Mutating a nanobody against fluoroacetyl-CoA thioesterase

The target was fluoroacetyl-CoA thioesterase from Acidobacteriota, or possibly one domain of it: MSLAPGLTLTLEAPAAPRESAAAVASGALEVFSTPSLVARFEAACLQVVQPHLPGGSTTVGIEVAVKHLKATSIGQPVRCTATVTAVAGRRITFAGELWDAEGRIGEGTHTRMVVDAAAFLARLSR

The starting binder was a nanobody (VHH): DVQLVESGGGLVQPGGSLRLSCAASESDLWFWAMAWYRQGPGEQRELVAVIIVDGRANYADSVKGRFTISRDNAKNMVYLLMSNLRPEDTAVYYCNRLLGLPWGQGTQVTVSS

Backbone model:
Amino acid sequence: MSLAPGLTLTLEAPAAPRESAAAVASGALEVFSTPSLVARFEAACLQVVQPHLPGGSTTVGIEVAVKHLKATSIGQPVRCTATVTAVAGRRITFAGELWDAEGRIGEGTHTRMVVDAAAFLARLSR
Amino acid sequence: DVQLVESGGGLVQPGGSLRLSCAASESDLWFWAMAWYRQGPGEQRELVAVIIVDGRANYADSVKGRFTISRDNAKNMVYLLMSNLRPEDTAVYYCNRLLGLPWGQGTQVTVSS
């Protein structure tokens, strides 16, 4: 398939202790953290497009907006589905939904830019 | 701490084959896109191959058709099968997450007649 709206990928893994709010210093409790919900969403977005990019290219995130709708215990499965909603030049836009074993826990939008990895890193080193 | 250990490099003749291995110290590779990079003498580090969680892969143009990336999530391993090797493939090869961890020591591949 080519890089186009409708590409989708679902990632699922148990909420890890390192993903708790306490562990990432975003809260006091041992529950699946909002920063980790964002990280899961970004990881799904990165992966869904990566096989469709020119060799040597990847994407970098430039914007993310999420709603974290429900708390999830560490150890519960967390499932994230990312879908490409638009492709405009190097800009790719995504929608996401996240779930635990009991139901929907989050949703969001995300924008990534296609970059040549070596060139991108070279510009940062200066 | 997640550490990545590359192995399987060596000296090989042009046209030969090698299989590189990457072992991780943690069991969460199943979640991450994994990649092989290489860095030749005096060159910048180059992204060579990527494999995502469901096994779909992408390759740099310079290695398409010759290299194959694969993963074994049960063994927490990523592999790079390199065939029809050329002198230009001489480099230190590194594995990493696509949105990376610290770099390991790498494994040297030398293609020389």

The site centred on a target helix carrying Arg40, Leu46, Gln47, Gln50 and Pro51, beside a strand carrying Leu9, Leu11 and Ala13. The binder's CDR1 loop spanned strand and helix, CDR2 covered the stretch from target Gln47 to Leu53, and CDR3 rested against target Leu46 and Gln50. Numbering is sequential along each chain and follows no antibody scheme.

Every structure and binding effect described here was predicted by computer, not measured. A script chose the mutations, and each variant was made from and compared with the incumbent, the best design so far.

The first variant changed binder isoleucine 52 to phenylalanine and was predicted to bind more weakly. In CDR2, Ile52 had lain against target Gln47 and Pro51. The variant could not be placed reliably on the target, so a poor fit of the larger ring against the helix was only an inference.

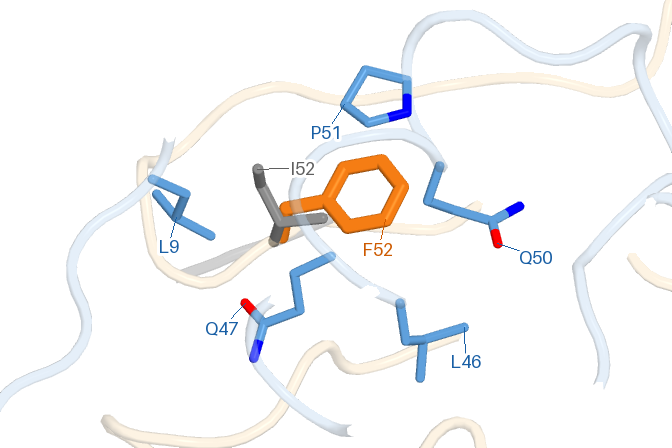
Isoleucine 52 (gray) to phenylalanine (orange), laid onto the incumbent's pose, with target Leu9, Leu46, Gln47, Gln50 and Pro51 in blue. The close-ups each come from a single predicted structure, whose polar contacts are dashed; some don't hold up in repeat predictions, and the text doesn't count them.

Alanine 33 to serine came together with leucine 99 to asparagine, and the predicted effect was negative. Binder Ala33 in CDR1 had touched target Gln47, and Leu99 in CDR3 had touched target Leu46. Both mutations made a nonpolar contact residue polar, which may have been costly, but no dependable pose emerged and their effects could not be separated.

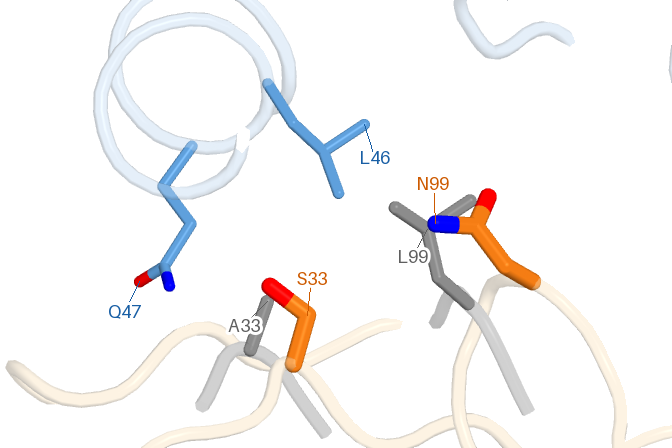
Alanine 33 to serine and leucine 99 to asparagine, with target Leu46 and Gln47.

Changing isoleucine 52 to glutamine made the nanobody less likely to bind, by the model. The placement became uncertain. A flexible, polar amide was plausibly a poor substitute for the branched hydrocarbon that had met target Gln47 and the ring of Pro51.

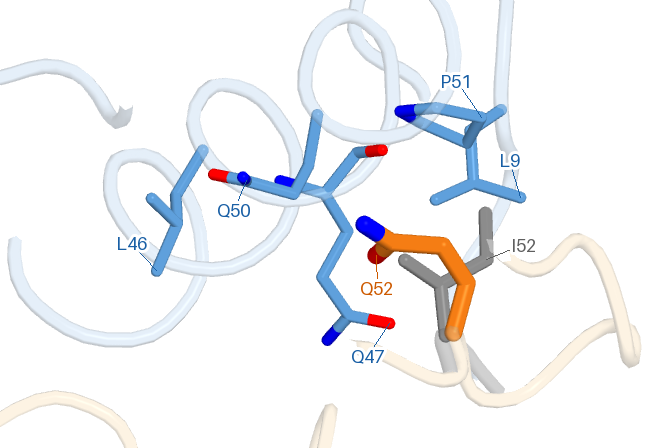
Isoleucine 52 to glutamine, laid onto the incumbent's pose, with target Gln47, Gln50 and Pro51.

Isoleucine 52 to threonine, combined with arginine 56 to glycine, was predicted to be very damaging. Both CDR2 residues had leaned on target Pro51. Threonine is smaller than isoleucine and glycine has no side chain, so the pair may have uncovered that proline, although there was no trustworthy structure to confirm it.

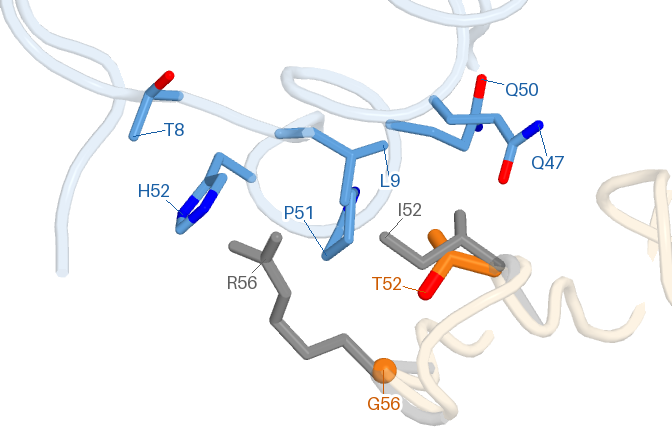
Isoleucine 52 to threonine and arginine 56 to glycine, laid onto the incumbent's pose, with target Gln47, Gln50, Pro51 and His52.

With alanine 33 to threonine alone, the nanobody was predicted to bind much more weakly. The alanine's methyl group had sat against target Gln47, and the variant found no settled position. Threonine branches close to the backbone, so the result suggested that this spot had little spare room.

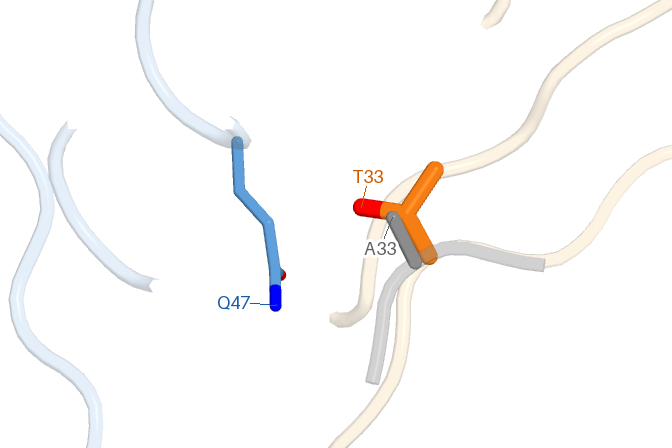
Alanine 33 to threonine, with target Gln47.

For phenylalanine 31 to isoleucine together with isoleucine 52 to serine, the predicted effect was strongly negative. Phe31 in CDR1 had contacted target Leu11, Ala13 and Arg40 and made a backbone hydrogen bond to Gln47. The new contacts could not be established. Shrinking two hydrophobic side chains probably cost packing in both loops, in unknown proportions.

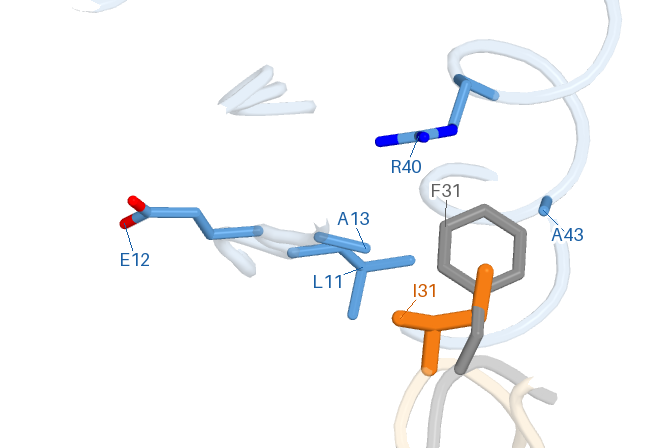
Phenylalanine 31 to isoleucine, with target Leu11, Ala13, Arg40 and Ala43.

Tyrosine 59 to asparagine was predicted to be tolerated, with essentially no change. This CDR2 tyrosine had only grazed target Gly55, and the asparagine made no lasting contact, so there was apparently little to lose. The starting design remained the incumbent.

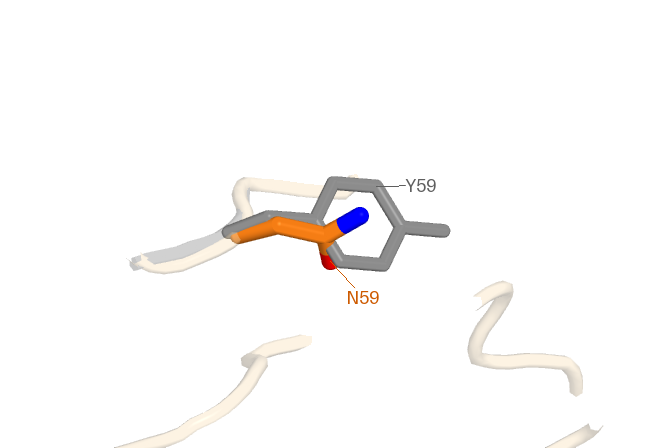
Tyrosine 59 to asparagine, with the old binder laid onto the new pose and no target residue near enough to draw.

A variant carrying phenylalanine 31 to tryptophan and valine 50 to threonine was predicted to bind much more tightly. Binder Trp31 kept the contacts with target Ala13 and Arg40 and the backbone hydrogen bond to Gln47, while trading Leu11 for Ala43. Its broader ring may have better filled the space between strand and helix. In CDR2, Thr50 lay against target Gln50, as the similarly shaped valine had. This comparison could not divide the credit, and both mutations passed into the new incumbent.

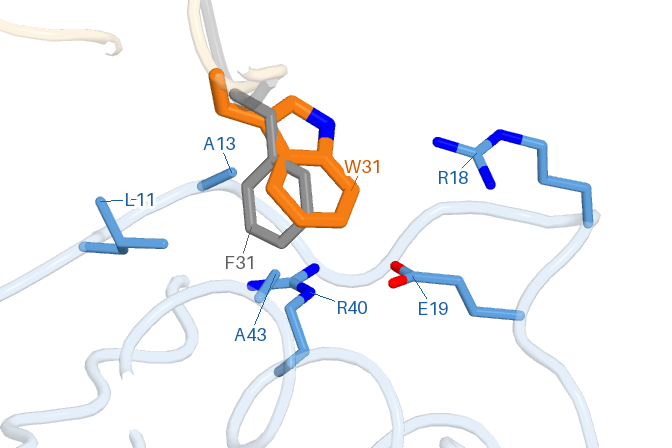
Phenylalanine 31 to tryptophan, with target Leu11, Ala13, Arg40 and Ala43.

Glutamate 26 to tyrosine left the nanobody less likely to bind, by the model. Neither residue at this CDR1 position was in steady touch with the target, so the contacts did not explain the loss.

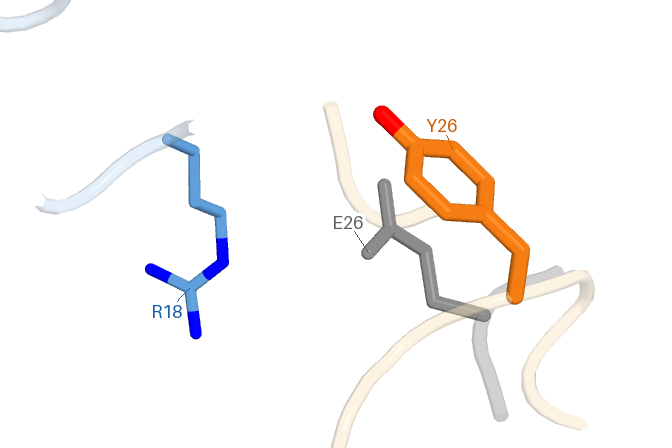
Glutamate 26 to tyrosine, with target Arg18.

Threonine 50 to lysine was predicted to be severely damaging. The compact threonine had fitted against target Gln50, whereas the lysine variant had no reliable pose. A long, charged side chain was probably hard to accommodate where the short valine and threonine had both served.

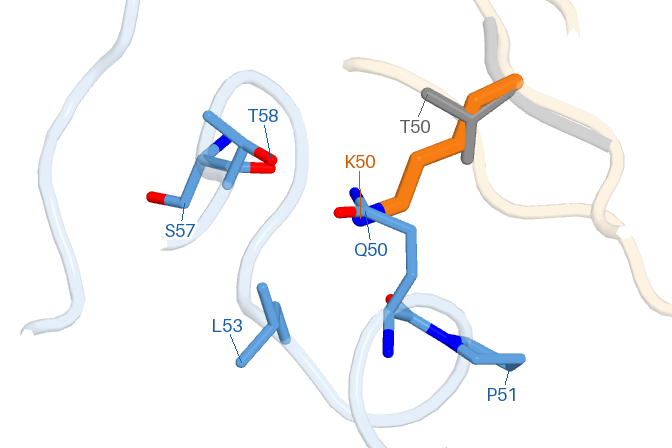
Threonine 50 to lysine, laid onto the incumbent's pose, with target Gln50, Pro51, Leu53 and Thr58.

Pairing alanine 33 to serine with tyrosine 59 to alanine had a large negative predicted effect. Binder Ala33 had contacted target Gln47, and Tyr59 had brushed target Gly55; afterwards the arrangement of the complex was unclear. The earlier single mutations made position 33 the likelier cause, but neither of these substitutions was tested alone.

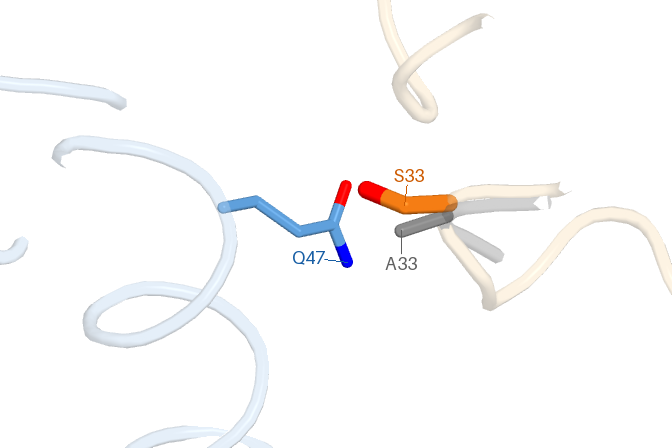
Alanine 33 to serine, with target Gln47.

Tryptophan 32 to isoleucine was predicted to be advantageous. The CDR1 tryptophan had made only glancing contact with target Arg18 and Gln47, and the isoleucine kept just the light touch on Gln47. These contacts did not account for the gain, though an effect on the loop's own shape was possible. Ile32 joined Trp31 and Thr50 in the incumbent.

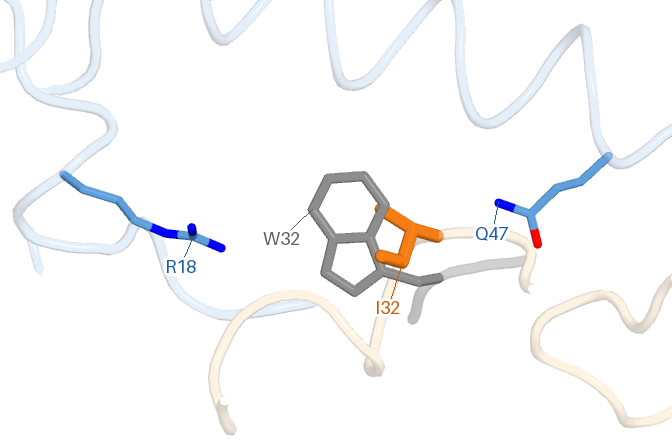
Tryptophan 32 to isoleucine, with target Arg18 and Gln47.

On this background, isoleucine 52 to phenylalanine made the nanobody far less likely to bind, by the model. Ile52 had touched target Gln47, Gln50 and Pro51; the phenylalanine lost Gln47, and the binder shifted. Binder Trp30 picked up target Leu11 and Arg40, and binder Val53 reached Leu9. However, binder Trp31, Ala33 and Leu47 came away from target Ala13, Gln47 and Gly56, respectively. The bulky ring seemed to fit only by displacing other parts of the interface.

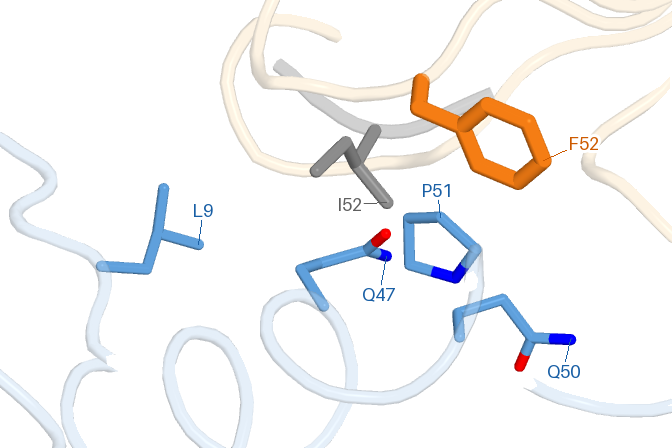
Isoleucine 52 to phenylalanine, with target Leu9, Gln47, Gln50 and Pro51.

The predicted effect of alanine 33 to lysine was strongly negative. A long, charged chain replaced the methyl group beside target Gln47, and no convincing complex resulted. As with threonine at this position, crowding was a reasonable explanation.

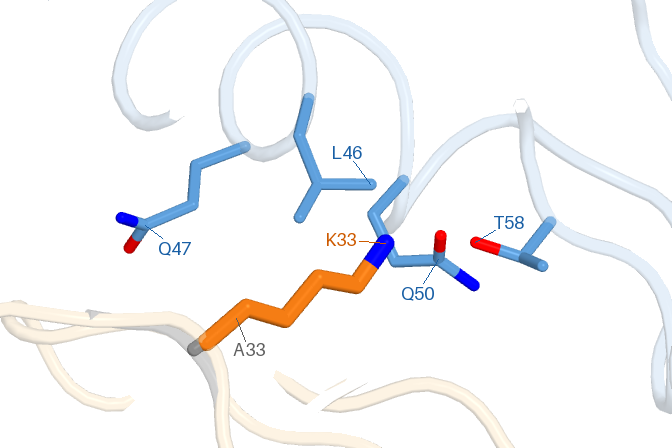
Alanine 33 to lysine, laid onto the incumbent's pose, with target Leu46, Gln47, Gln50 and Thr58.

Leucine 98 to proline gave a variant predicted to bind far more weakly. In CDR3, Leu98 had nestled against target Leu46, Gln50 and Thr58. Proline has less reach, restricts the backbone and lacks an amide hydrogen, so it may have disturbed both packing and loop shape. The pose was too uncertain to tell.

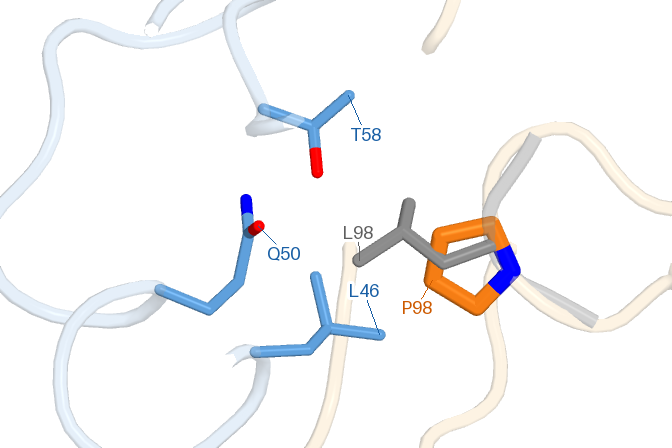
Leucine 98 to proline, laid onto the incumbent's pose, with target Leu46, Gln50 and Thr58.

Serine 27 to valine plus alanine 33 to asparagine was predicted to be highly damaging. Ser27 in CDR1 had held no stable target contact, while Ala33 had met target Gln47. The variant could not be positioned with confidence. The result agreed with a size limit at position 33, without excluding a contribution from the valine.

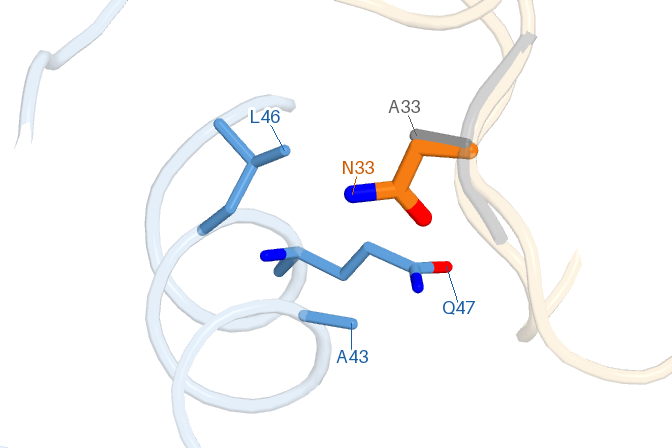
Alanine 33 to asparagine, laid onto the incumbent's pose, with target Ala43, Leu46 and Gln47.

After the mutation of tryptophan 31 to phenylalanine, the nanobody was predicted to bind more weakly. In the incumbent, Trp31 had contacted target Ala13, Ala39, Arg40 and Ala43. Phenylalanine retained Ala13, Arg40 and the backbone hydrogen bond to Gln47 but missed the helix alanines. Because binder Thr50 stayed in place, this variant isolated a predicted benefit of tryptophan, probably its greater reach across the helix.

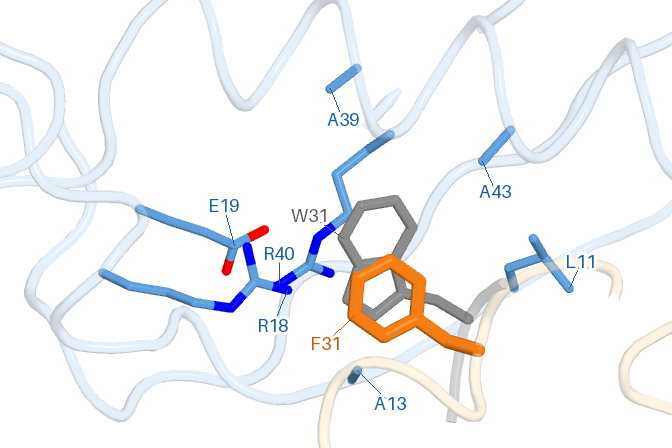
Tryptophan 31 to phenylalanine, with target Ala13, Ala39, Arg40 and Ala43.

For leucine 98 to isoleucine, the predicted effect was positive. Both isomers lay against target Leu46, Gln50 and Thr58, but binder Thr50 now also formed a hydrogen bond to target Gln50. Moving the side chain's branch point may have let that glutamine settle more favorably between CDR2 and CDR3. The variant became the incumbent.

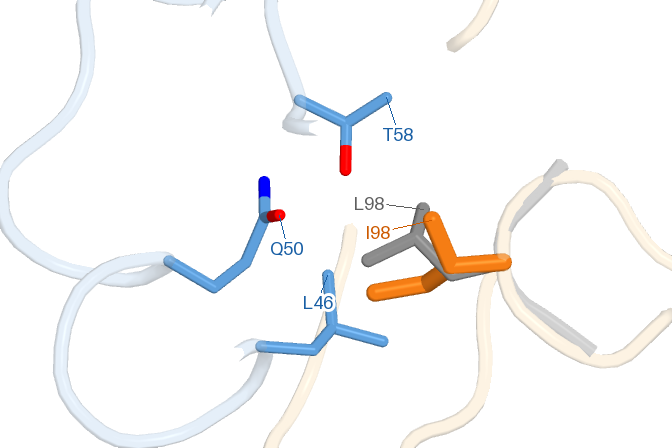
Leucine 98 to isoleucine, with target Leu46, Gln50 and Thr58.

Tryptophan 31 to lysine, together with isoleucine 98 to leucine, made the nanobody much less likely to bind, by the model. Trp31 had covered target Leu11, Ala13, Ala39, Arg40 and Ala43. Lysine kept only Ala13 and the backbone hydrogen bond to Gln47, and it brought a positive charge near target Arg18 and Arg40. Binder Val53 gained packing against target Gln47, but the Thr50 hydrogen bond disappeared, and binder Gln44 and Leu99 lost target Ala122 and Phe120, respectively. Repulsion and lost packing probably added to the cost of restoring Leu98.

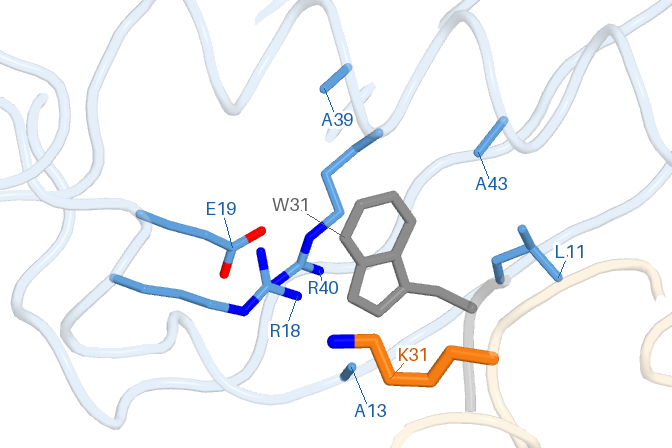
Tryptophan 31 to lysine, with target Leu11, Ala13, Arg18, Ala39, Arg40 and Ala43.

The best design overall carried phenylalanine 31 to tryptophan, tryptophan 32 to isoleucine, valine 50 to threonine and leucine 98 to isoleucine. Its interface was modelled with confidence, and it was predicted to bind much more tightly than the starting nanobody.

Its sequence was: DVQLVESGGGLVQPGGSLRLSCAASESDLWWIAMAWYRQGPGEQRELVATIIVDGRANYADSVKGRFTISRDNAKNMVYLLMSNLRPEDTAVYYCNRILGLPWGQGTQVTVSS

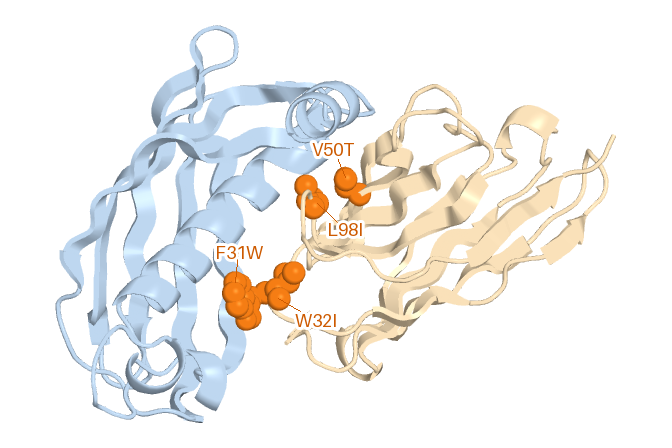
The whole final complex, with the target pale blue, the binder pale orange and the side chains that differ from the start as orange spheres.

For this target, the predictions favored a close, largely nonpolar fit along the helix. Binder position 31 did best with a broad aromatic side chain, tryptophan, covering the alanine-rich patch beside target Arg40. Position 33, against target Gln47, favored alanine over every larger residue tried. Isoleucine was preferred at position 52, against target Gln47, Gln50 and Pro51, and at position 98, against target Leu46, Gln50 and Thr58. Position 50 suited a short side chain, with threonine able to hydrogen bond to target Gln50, although its advantage over valine was never isolated. Isoleucine was also favored over tryptophan at position 32, for reasons the contacts left open.

Around this core, the best model had backbone hydrogen bonds from binder Trp31 and Val53 to target Gln47, and binder Asn58 bonded to the backbone of target Pro51 and Leu53. Binder Arg56 rested on target Pro51, and binder Leu99 met target Thr58, Phe120 and Leu121. The framework residues Tyr37, Gln44 and Leu47 added contact with the target's C-terminal helix.

The predictions argued against extra bulk at binder position 33, phenylalanine or polar residues at 52, lysine at 50 and proline at 98. They also suggested avoiding a positive charge at 31, next to the target's arginines.